Interviewer: The target is a group-specific protein from Bacillales.

Target sequence: MEKMMTININETEVLKLARERIAELVKEVDSEYVYWDSEELMKRTCMSWNTIQNNFFFDPRFIKAKLGGKWYFPVQETREFLRQWLFEHLKKGEM

Starting minibinder: SAARRRRRRRYLGEDDYNDVPDTPEEMVEAAQGMSAENARNFIYWIRRTYGARMALIVLIGLAQ

Folding the sequences together gives this model.
């Protein structure tokens, strides 16, 4: 215990990293979205905006709304749609 | 129109990830890059959003 306690610089560094990790987790919880915007949709799908428009943006099952010049997508319904769309797409051509 | 497209780009920035085709020329070009299924969905969306006249203009453009 004595010698391990003399690494206080290491303890300070560990506490700093833990605080940063906790702050990241709190930010993730606090940033849970009801809607995604276009940037978040691109991030979550790993697709460019052109790829989204060429593939599923205009699918009538894909729920979307434009507010103040920006597109918004309901998170739960979008996740369900994308799972279905991905399975359909895999069966059509890449399998 | 070109002027409207330039104003939208400048107002919203170069990489406007909210830009969806909104002129007949853009719509025809976009549809040519789509699968038949997606192009059908796109034409229906145009009809709902801009009306049957715009959808017809785009269909005529695709036939040319």
């Amino acid at each position: 215990m004595e010698k391990m306690m003399t690494i206080n610089i290491n303890e300070t560094e560990v506490l700093k990293l833990a605080r940063e990790r906790i702050a990241e987790l709190v930010k993730e919880v606090d940033s849970e979205y009801v809607y995604w915007d276009s940037e978040e949709l691109m991030k979550r799908t790993c697709m460019s905006w052109n790829t989204i428009q060429n593939n599923f943006f205009f699918d009538p099952r894909f729920i979307k709304a434009k507010l103040g010049g920006k597109w918004y997508f309901p998170v739960q319904e979008t996740r369900e749609f994308l799972r279905q769309w991905l399975f359909e797409h895999l069966k059509k051509g890449e399998m | 129109s070109a002027a409207r497209r330039r104003r939208r780009r400048r107002y919203l920035g170069e990489d406007d990830y909210n830009d969806v085709p909104d002129t007949p020329e853009e719509m025809v070009e976009a549809a040519q890059g789509m699968s038949a299924e997606n192009a059908r969905n796109f034409i229906y969306w145009i009809r709902r959003t801009y009306g049957a006249r715009m959808a017809l203009i785009v269909l005529i453009g695709l036939a040319q």

All structures and binding outcomes here are computed predictions, not assay results.

What do the binder substitutions V20W and W45S do?

Designer: Loop residue Val20 sits against target Phe57, Phe58 and Trp71, and Trp45 in helix 3 meets the latter two. The pair is predicted to be deleterious. No reliable pose emerges, perhaps because one substitution crowds this aromatic patch or the other uncovers it.

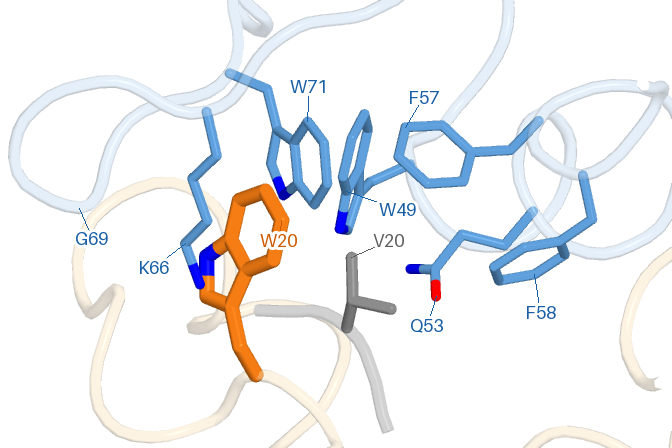
V20W overlaid on the earlier pose, with the old side chain gray, the new one orange and target residues, including Phe57, Phe58 and Trp71, blue. Throughout, dashed lines are the polar contacts of just the one model drawn; some don't hold up in repeat predictions, and the text doesn't count them.

Interviewer: What about I60R?

Designer: Ile60, in helix 4, has no persistent target contact. The step is predicted to be neutral. Arginine makes none either, although the binder loop loses some contacts with target Met42, Lys70 and Trp71.

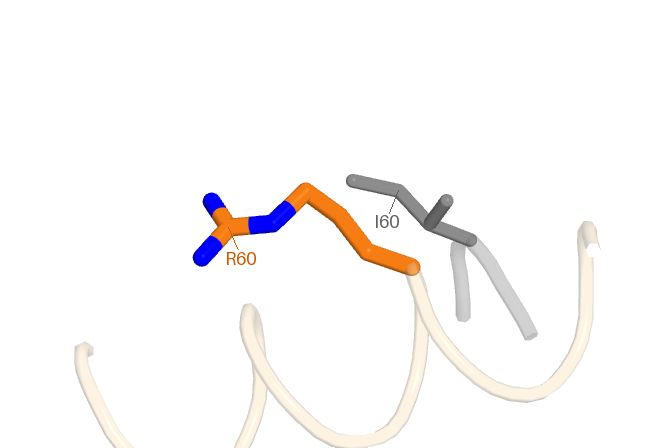
I60R, with no target residue close enough to draw.

Interviewer: And Y17F with N38F?

Designer: Loop residue Tyr17 touches target Met42, and its backbone hydrogen-bonds to Ser38. Binder Asn38, in helix 3, bonds to the target backbone at Gln53 and Asn54 and touches Asn55. This scores below the baseline, without a dependable pose. Losing asparagine's hydrogen bonds may matter, but neither substitution is isolated.

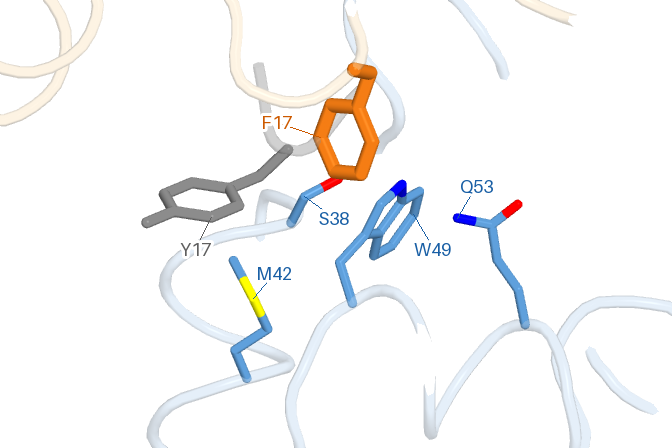
Y17F overlaid on the earlier pose, near target Ser38 and Met42.

Interviewer: How do R8E and E37R fare?

Designer: Arg8 in helix 1 has no stable target partner, while Glu37 in helix 3 forms a salt bridge with target Lys92. They score level with the baseline. Glu8 stays unengaged. Arg37 pairs with target Asp59 and Glu88 but lies near Arg61 and Lys92, so attraction and repulsion may cancel.

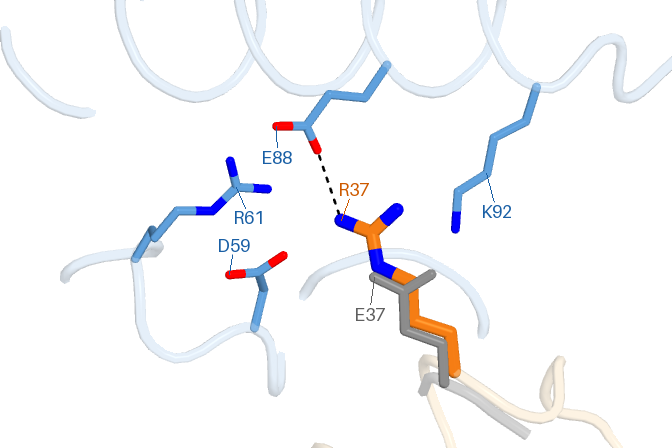
E37R among target Asp59, Arg61, Glu88 and Lys92.

Interviewer: What happens with G33A?

Designer: Gly33, in helix 2, only grazes target Asn54. The predicted effect is neutral. Alanine also grazes it, so the methyl seems to add little. Binder Tyr17 and Asn18 lose their bonds to target Ser38, and Tyr17 leaves Met42.

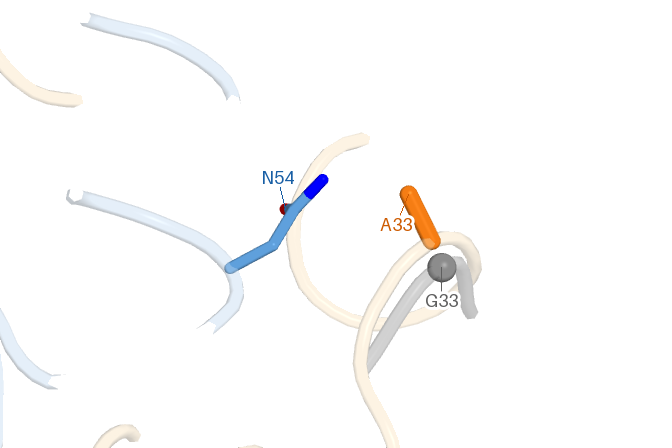
G33A beside target Asn54.

Interviewer: And F42V with W45Y?

Designer: Both helix 3 residues rest on target Phe58, and Trp45 also meets target Trp71. The variant scores below the baseline and has no convincing pose. Shrinking both side chains may leave Phe58 poorly covered.

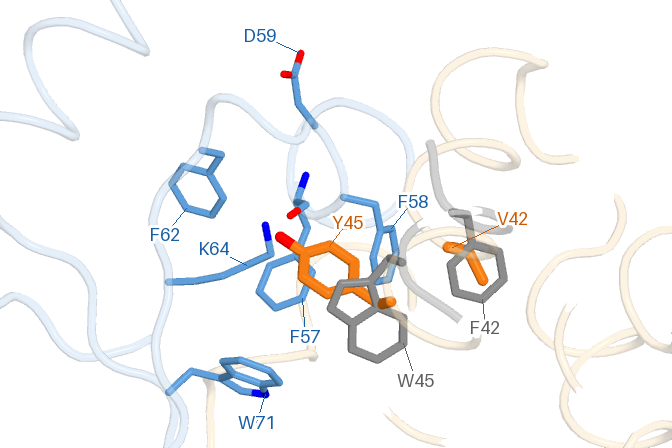
F42V and W45Y overlaid on the earlier pose, near target Phe58 and Trp71.

Interviewer: What about W45D alone?

Designer: It replaces the ring lying against target Phe58 and Trp71, and is predicted to be deleterious. The pose becomes uncertain, plausibly because a small, charged side chain suits those aromatic surfaces poorly.

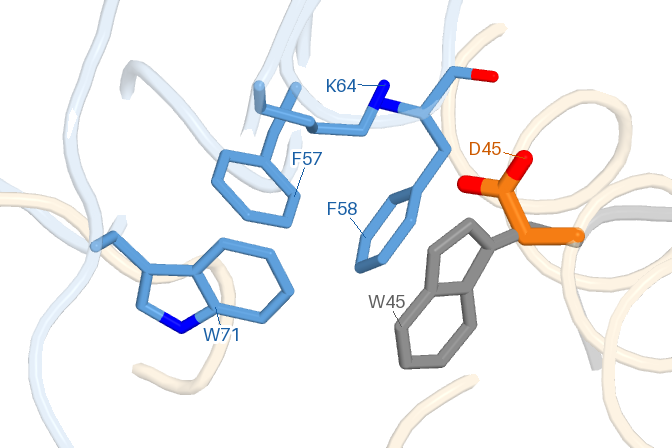
W45D overlaid on the earlier pose, near target Phe58 and Trp71.

Interviewer: And N41L?

Designer: Asn41, in helix 3, lies against target Phe58, Asp59 and Pro60. Leucine scores about the same as the baseline, but its pose is too uncertain to interpret.

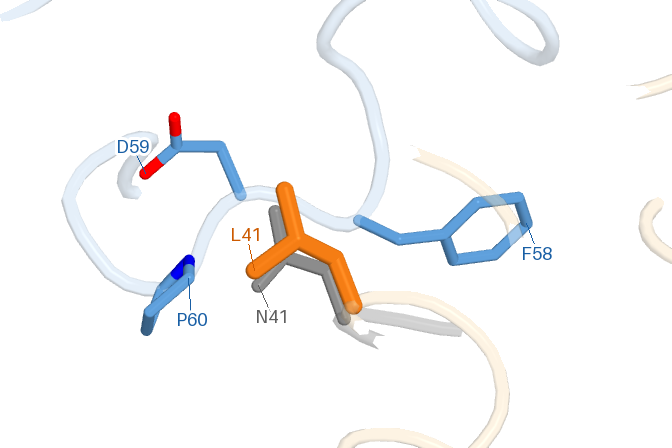
N41L beside target Phe58, Asp59 and Pro60.

Interviewer: What about R8L with N41M?

Designer: Arg8 lacks a lasting target contact, and Asn41 touches that same stretch. This step is predicted to be neutral. Leu8 stays unengaged, and flexible Met41 keeps asparagine's partners, apparently without advantage. Binder Val20 and Asn38 gain packing on target Trp49 and Asn54, respectively, while binder Asn18 loses a bond to target Trp71.

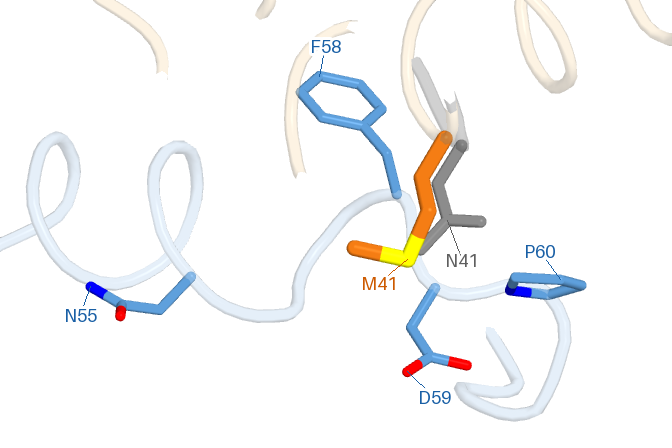
N41M beside target Phe58, Asp59 and Pro60.

Interviewer: How about A3L, D19Y and W45Y?

Designer: Ala3 in helix 1 has no regular target partner. The backbone of loop residue Asp19 bonds to target Trp49 and Gln53, and binder Trp45 covers target Phe58 and Trp71. Together they score above the starting design and become the baseline. Leu3 remains unengaged, Tyr19 keeps the backbone bonds, and Tyr45 retains only Phe58. Binder Asn38 gains packing on target Asn54, while binder Asn18 loses its bond to target Ser38. This step alone cannot apportion the credit.

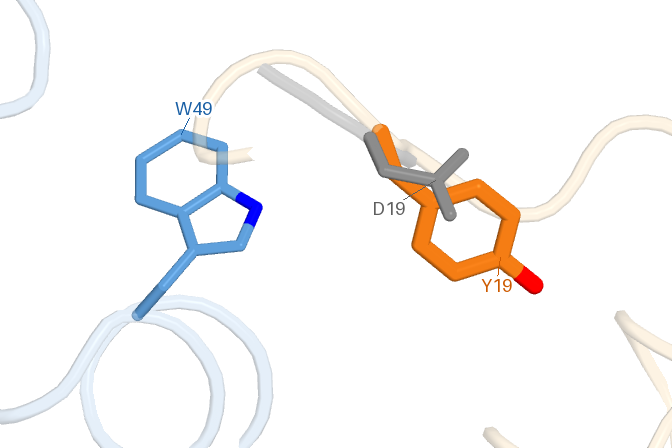
D19Y beside target Trp49.

Interviewer: What does Y17D do?

Designer: Tyr17 now touches target Glu39, Met42 and Trp49, with its backbone bonded to Ser38. The substitution is predicted to be neutral and is not kept. Aspartate preserves that bond and the Met42 contact, and binder Asn18 regains its bond to target Ser38, suggesting the ring is dispensable.

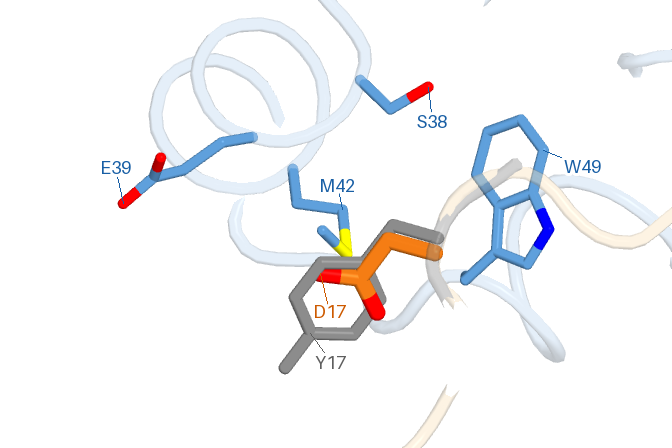
Y17D among target Ser38, Glu39, Met42 and Trp49.

Interviewer: And R6E with A39R?

Designer: Neither Arg6 in helix 1 nor Ala39 in helix 3 consistently touches the target. The pair is predicted to be beneficial and is carried forward. The new residues make no steady contact either, but binder Tyr44 now reaches target Pro60, and binder Glu37 is no longer near the like-charged target Asp59. Some packing on target Trp49 and Asn55 disappears. The effect is presumably indirect.

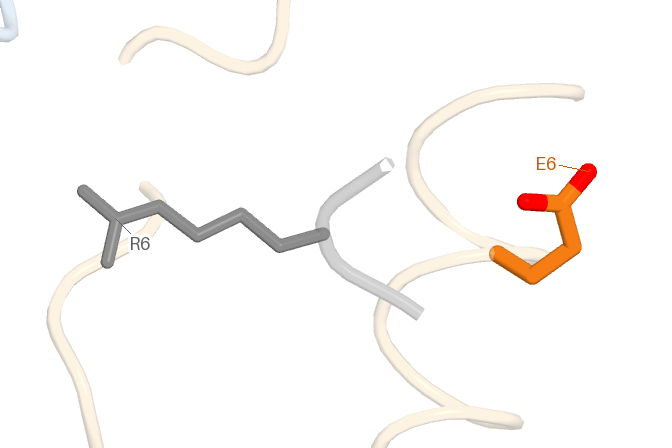
R6E, with the old binder overlaid on the new pose and no target residue close enough to draw.

Interviewer: What about the reversion Y19D?

Designer: Tyr19 bonds through its backbone to target Trp49 and Gln53. Reverting scores far below the baseline. Those bonds survive, but the pose shifts and binder Tyr17 loses target Ser38, Glu39 and Met42. This isolates Tyr19 as important, possibly because it helps seat the loop.

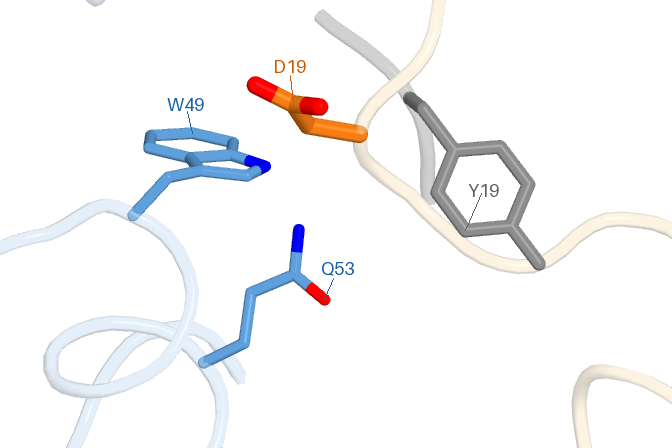
Y19D beside target Trp49 and Gln53.

Interviewer: And Y17K?

Designer: Tyr17 contacts target Ser38, Glu39 and Met42. Lysine is predicted to be deleterious. It keeps those partners and even adds a salt bridge to Glu39. The cost may lie elsewhere, as binder Tyr44 leaves target Pro60 and binder Glu37 again approaches target Asp59.

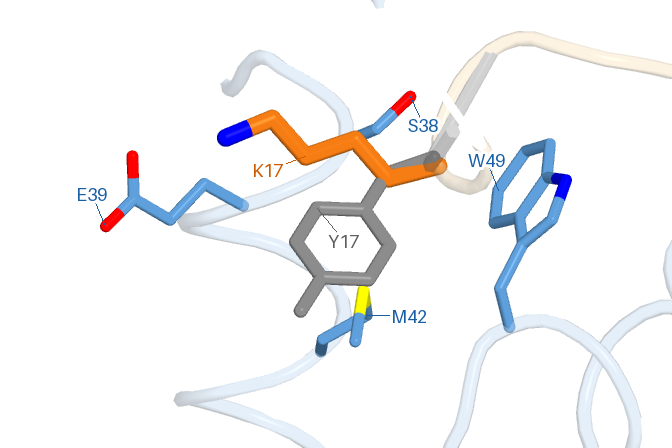
Y17K among target Ser38, Glu39 and Met42.

Interviewer: How do E6R, L12G and Y19D fare?

Designer: Glu6 and Leu12, in helix 1, lack stable target contacts, while Tyr19 makes its backbone bonds to target Trp49 and Gln53. The combination scores far below the baseline, with no reliable pose. Y19D could suffice to explain that, though glycine may also loosen the helix.

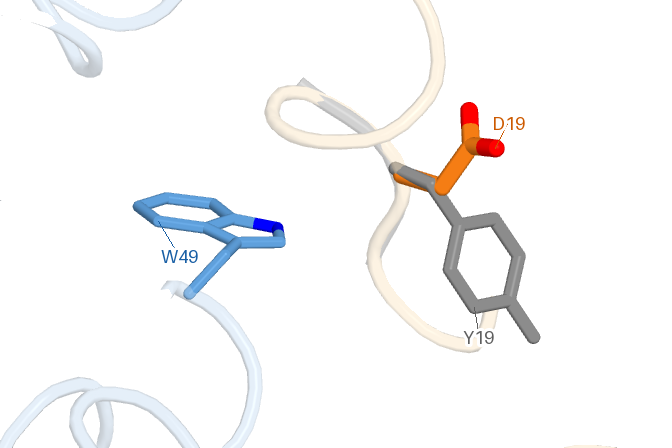
Y19D beside target Trp49.

Interviewer: What about Y17F with N41I?

Designer: Tyr17 meets target Ser38, Glu39 and Met42, and Asn41 meets target Phe58 and Asp59. The prediction is strongly deleterious. Phe17 preserves its contacts, but Ile41 only brushes the target, and binder Asn38 loses its bond to target Gln53 despite added packing nearby. Branched isoleucine may seat helix 3 poorly, though it is not tested alone.

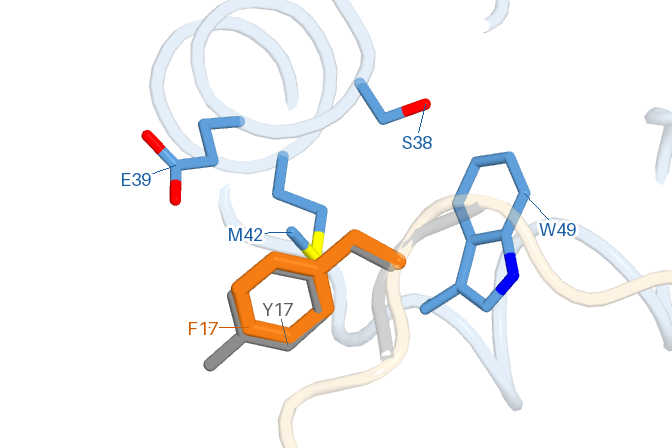
Y17F among target Ser38, Glu39 and Met42.

Interviewer: And Y19Q, N38G and Y44E?

Designer: Tyr19 bonds to target Trp49 and Gln53, Asn38 to the target backbone at Gln53 and Asn54, and Tyr44 in helix 3 rests on target Pro60. This scores far below the baseline. No trustworthy pose remains, perhaps because several supports change at once.

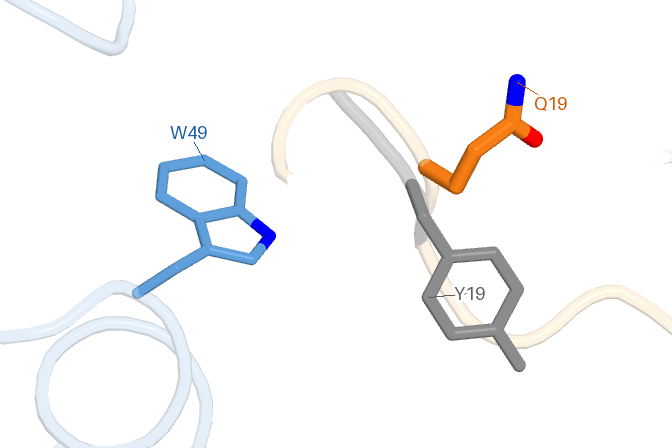
Y19Q beside target Trp49.

Interviewer: What do R8Y and Y17W do?

Designer: Arg8 has no steady partner, while Tyr17 meets target Ser38, Glu39 and Met42. They are predicted to be strongly deleterious. Tyr8 stays unengaged, Trp17 trades target Glu39 for Trp49, and binder Tyr44 loses target Pro60. The larger ring may nudge the binder, but Tyr8 could also contribute.

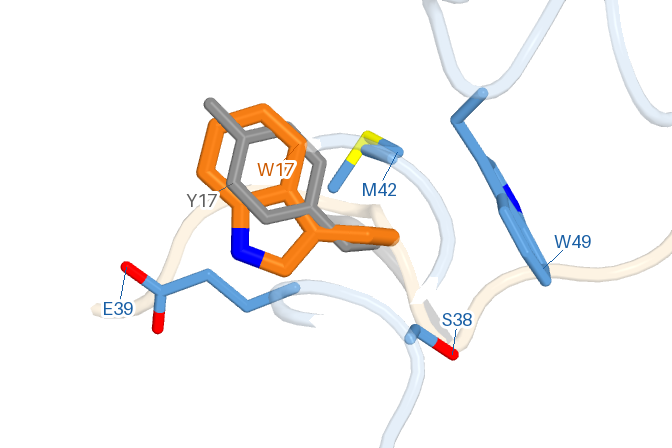
Y17W among target Ser38, Glu39, Met42 and Trp49.

Interviewer: And I60R on this baseline?

Designer: Ile60 still has no persistent target contact. This time the substitution scores above the baseline and is kept. Arginine makes no steady contact either, so the contacts do not explain the gain.

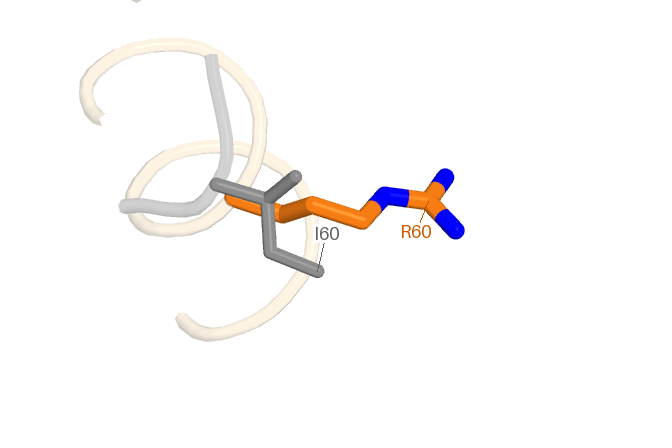
I60R, with no target residue within drawing range.

Interviewer: Which design is best overall?

Designer: That one, carrying A3L, R6E, D19Y, A39R, W45Y and I60R. It scores far above the start, with a confidently predicted interface.

Final sequence: SALRRERRRRYLGEDDYNYVPDTPEEMVEAAQGMSAENRRNFIYYIRRTYGARMALIVLRGLAQ

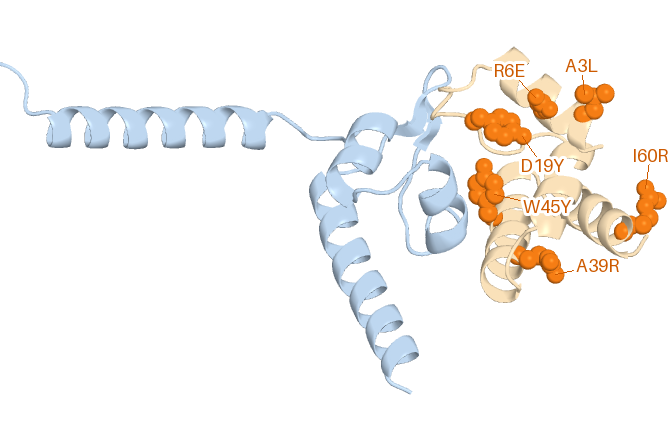
The final complex, with the target pale blue, the binder pale orange and side chains that differ from the start as orange spheres.

Interviewer: What does this target want from a binder?

Designer: The predictions favor nonpolar cover around target Phe58, supplied by binder Val20, Met34, Phe42 and an aromatic residue at 45. Binder Tyr45 ends up also touching target Lys64, and Tyr44 extends the cover to target Pro60.

They also favor a loop held by hydrogen bonds, with binder Asn18 engaging target Ser38 and Trp71, and the backbone at 17 and 19 engaging target Ser38, Trp49 and Gln53. Tyrosine is much preferred to aspartate at 19, whereas 17 accepts either. In helix 3, binder Asn38 offers an amide to the target backbone, 41 accommodates asparagine or methionine, and 37 finds salt bridges with either charge.

The predictions argue against aspartate at 19 or 45 and lysine at 17. More tentatively, since these come only in combinations, they disfavor tryptophan at 17 or 20, isoleucine at 41, valine at 42 and replacing Asn38. Positions outside the interface can matter too, and their predicted value may depend on the rest of the binder, as with I60R.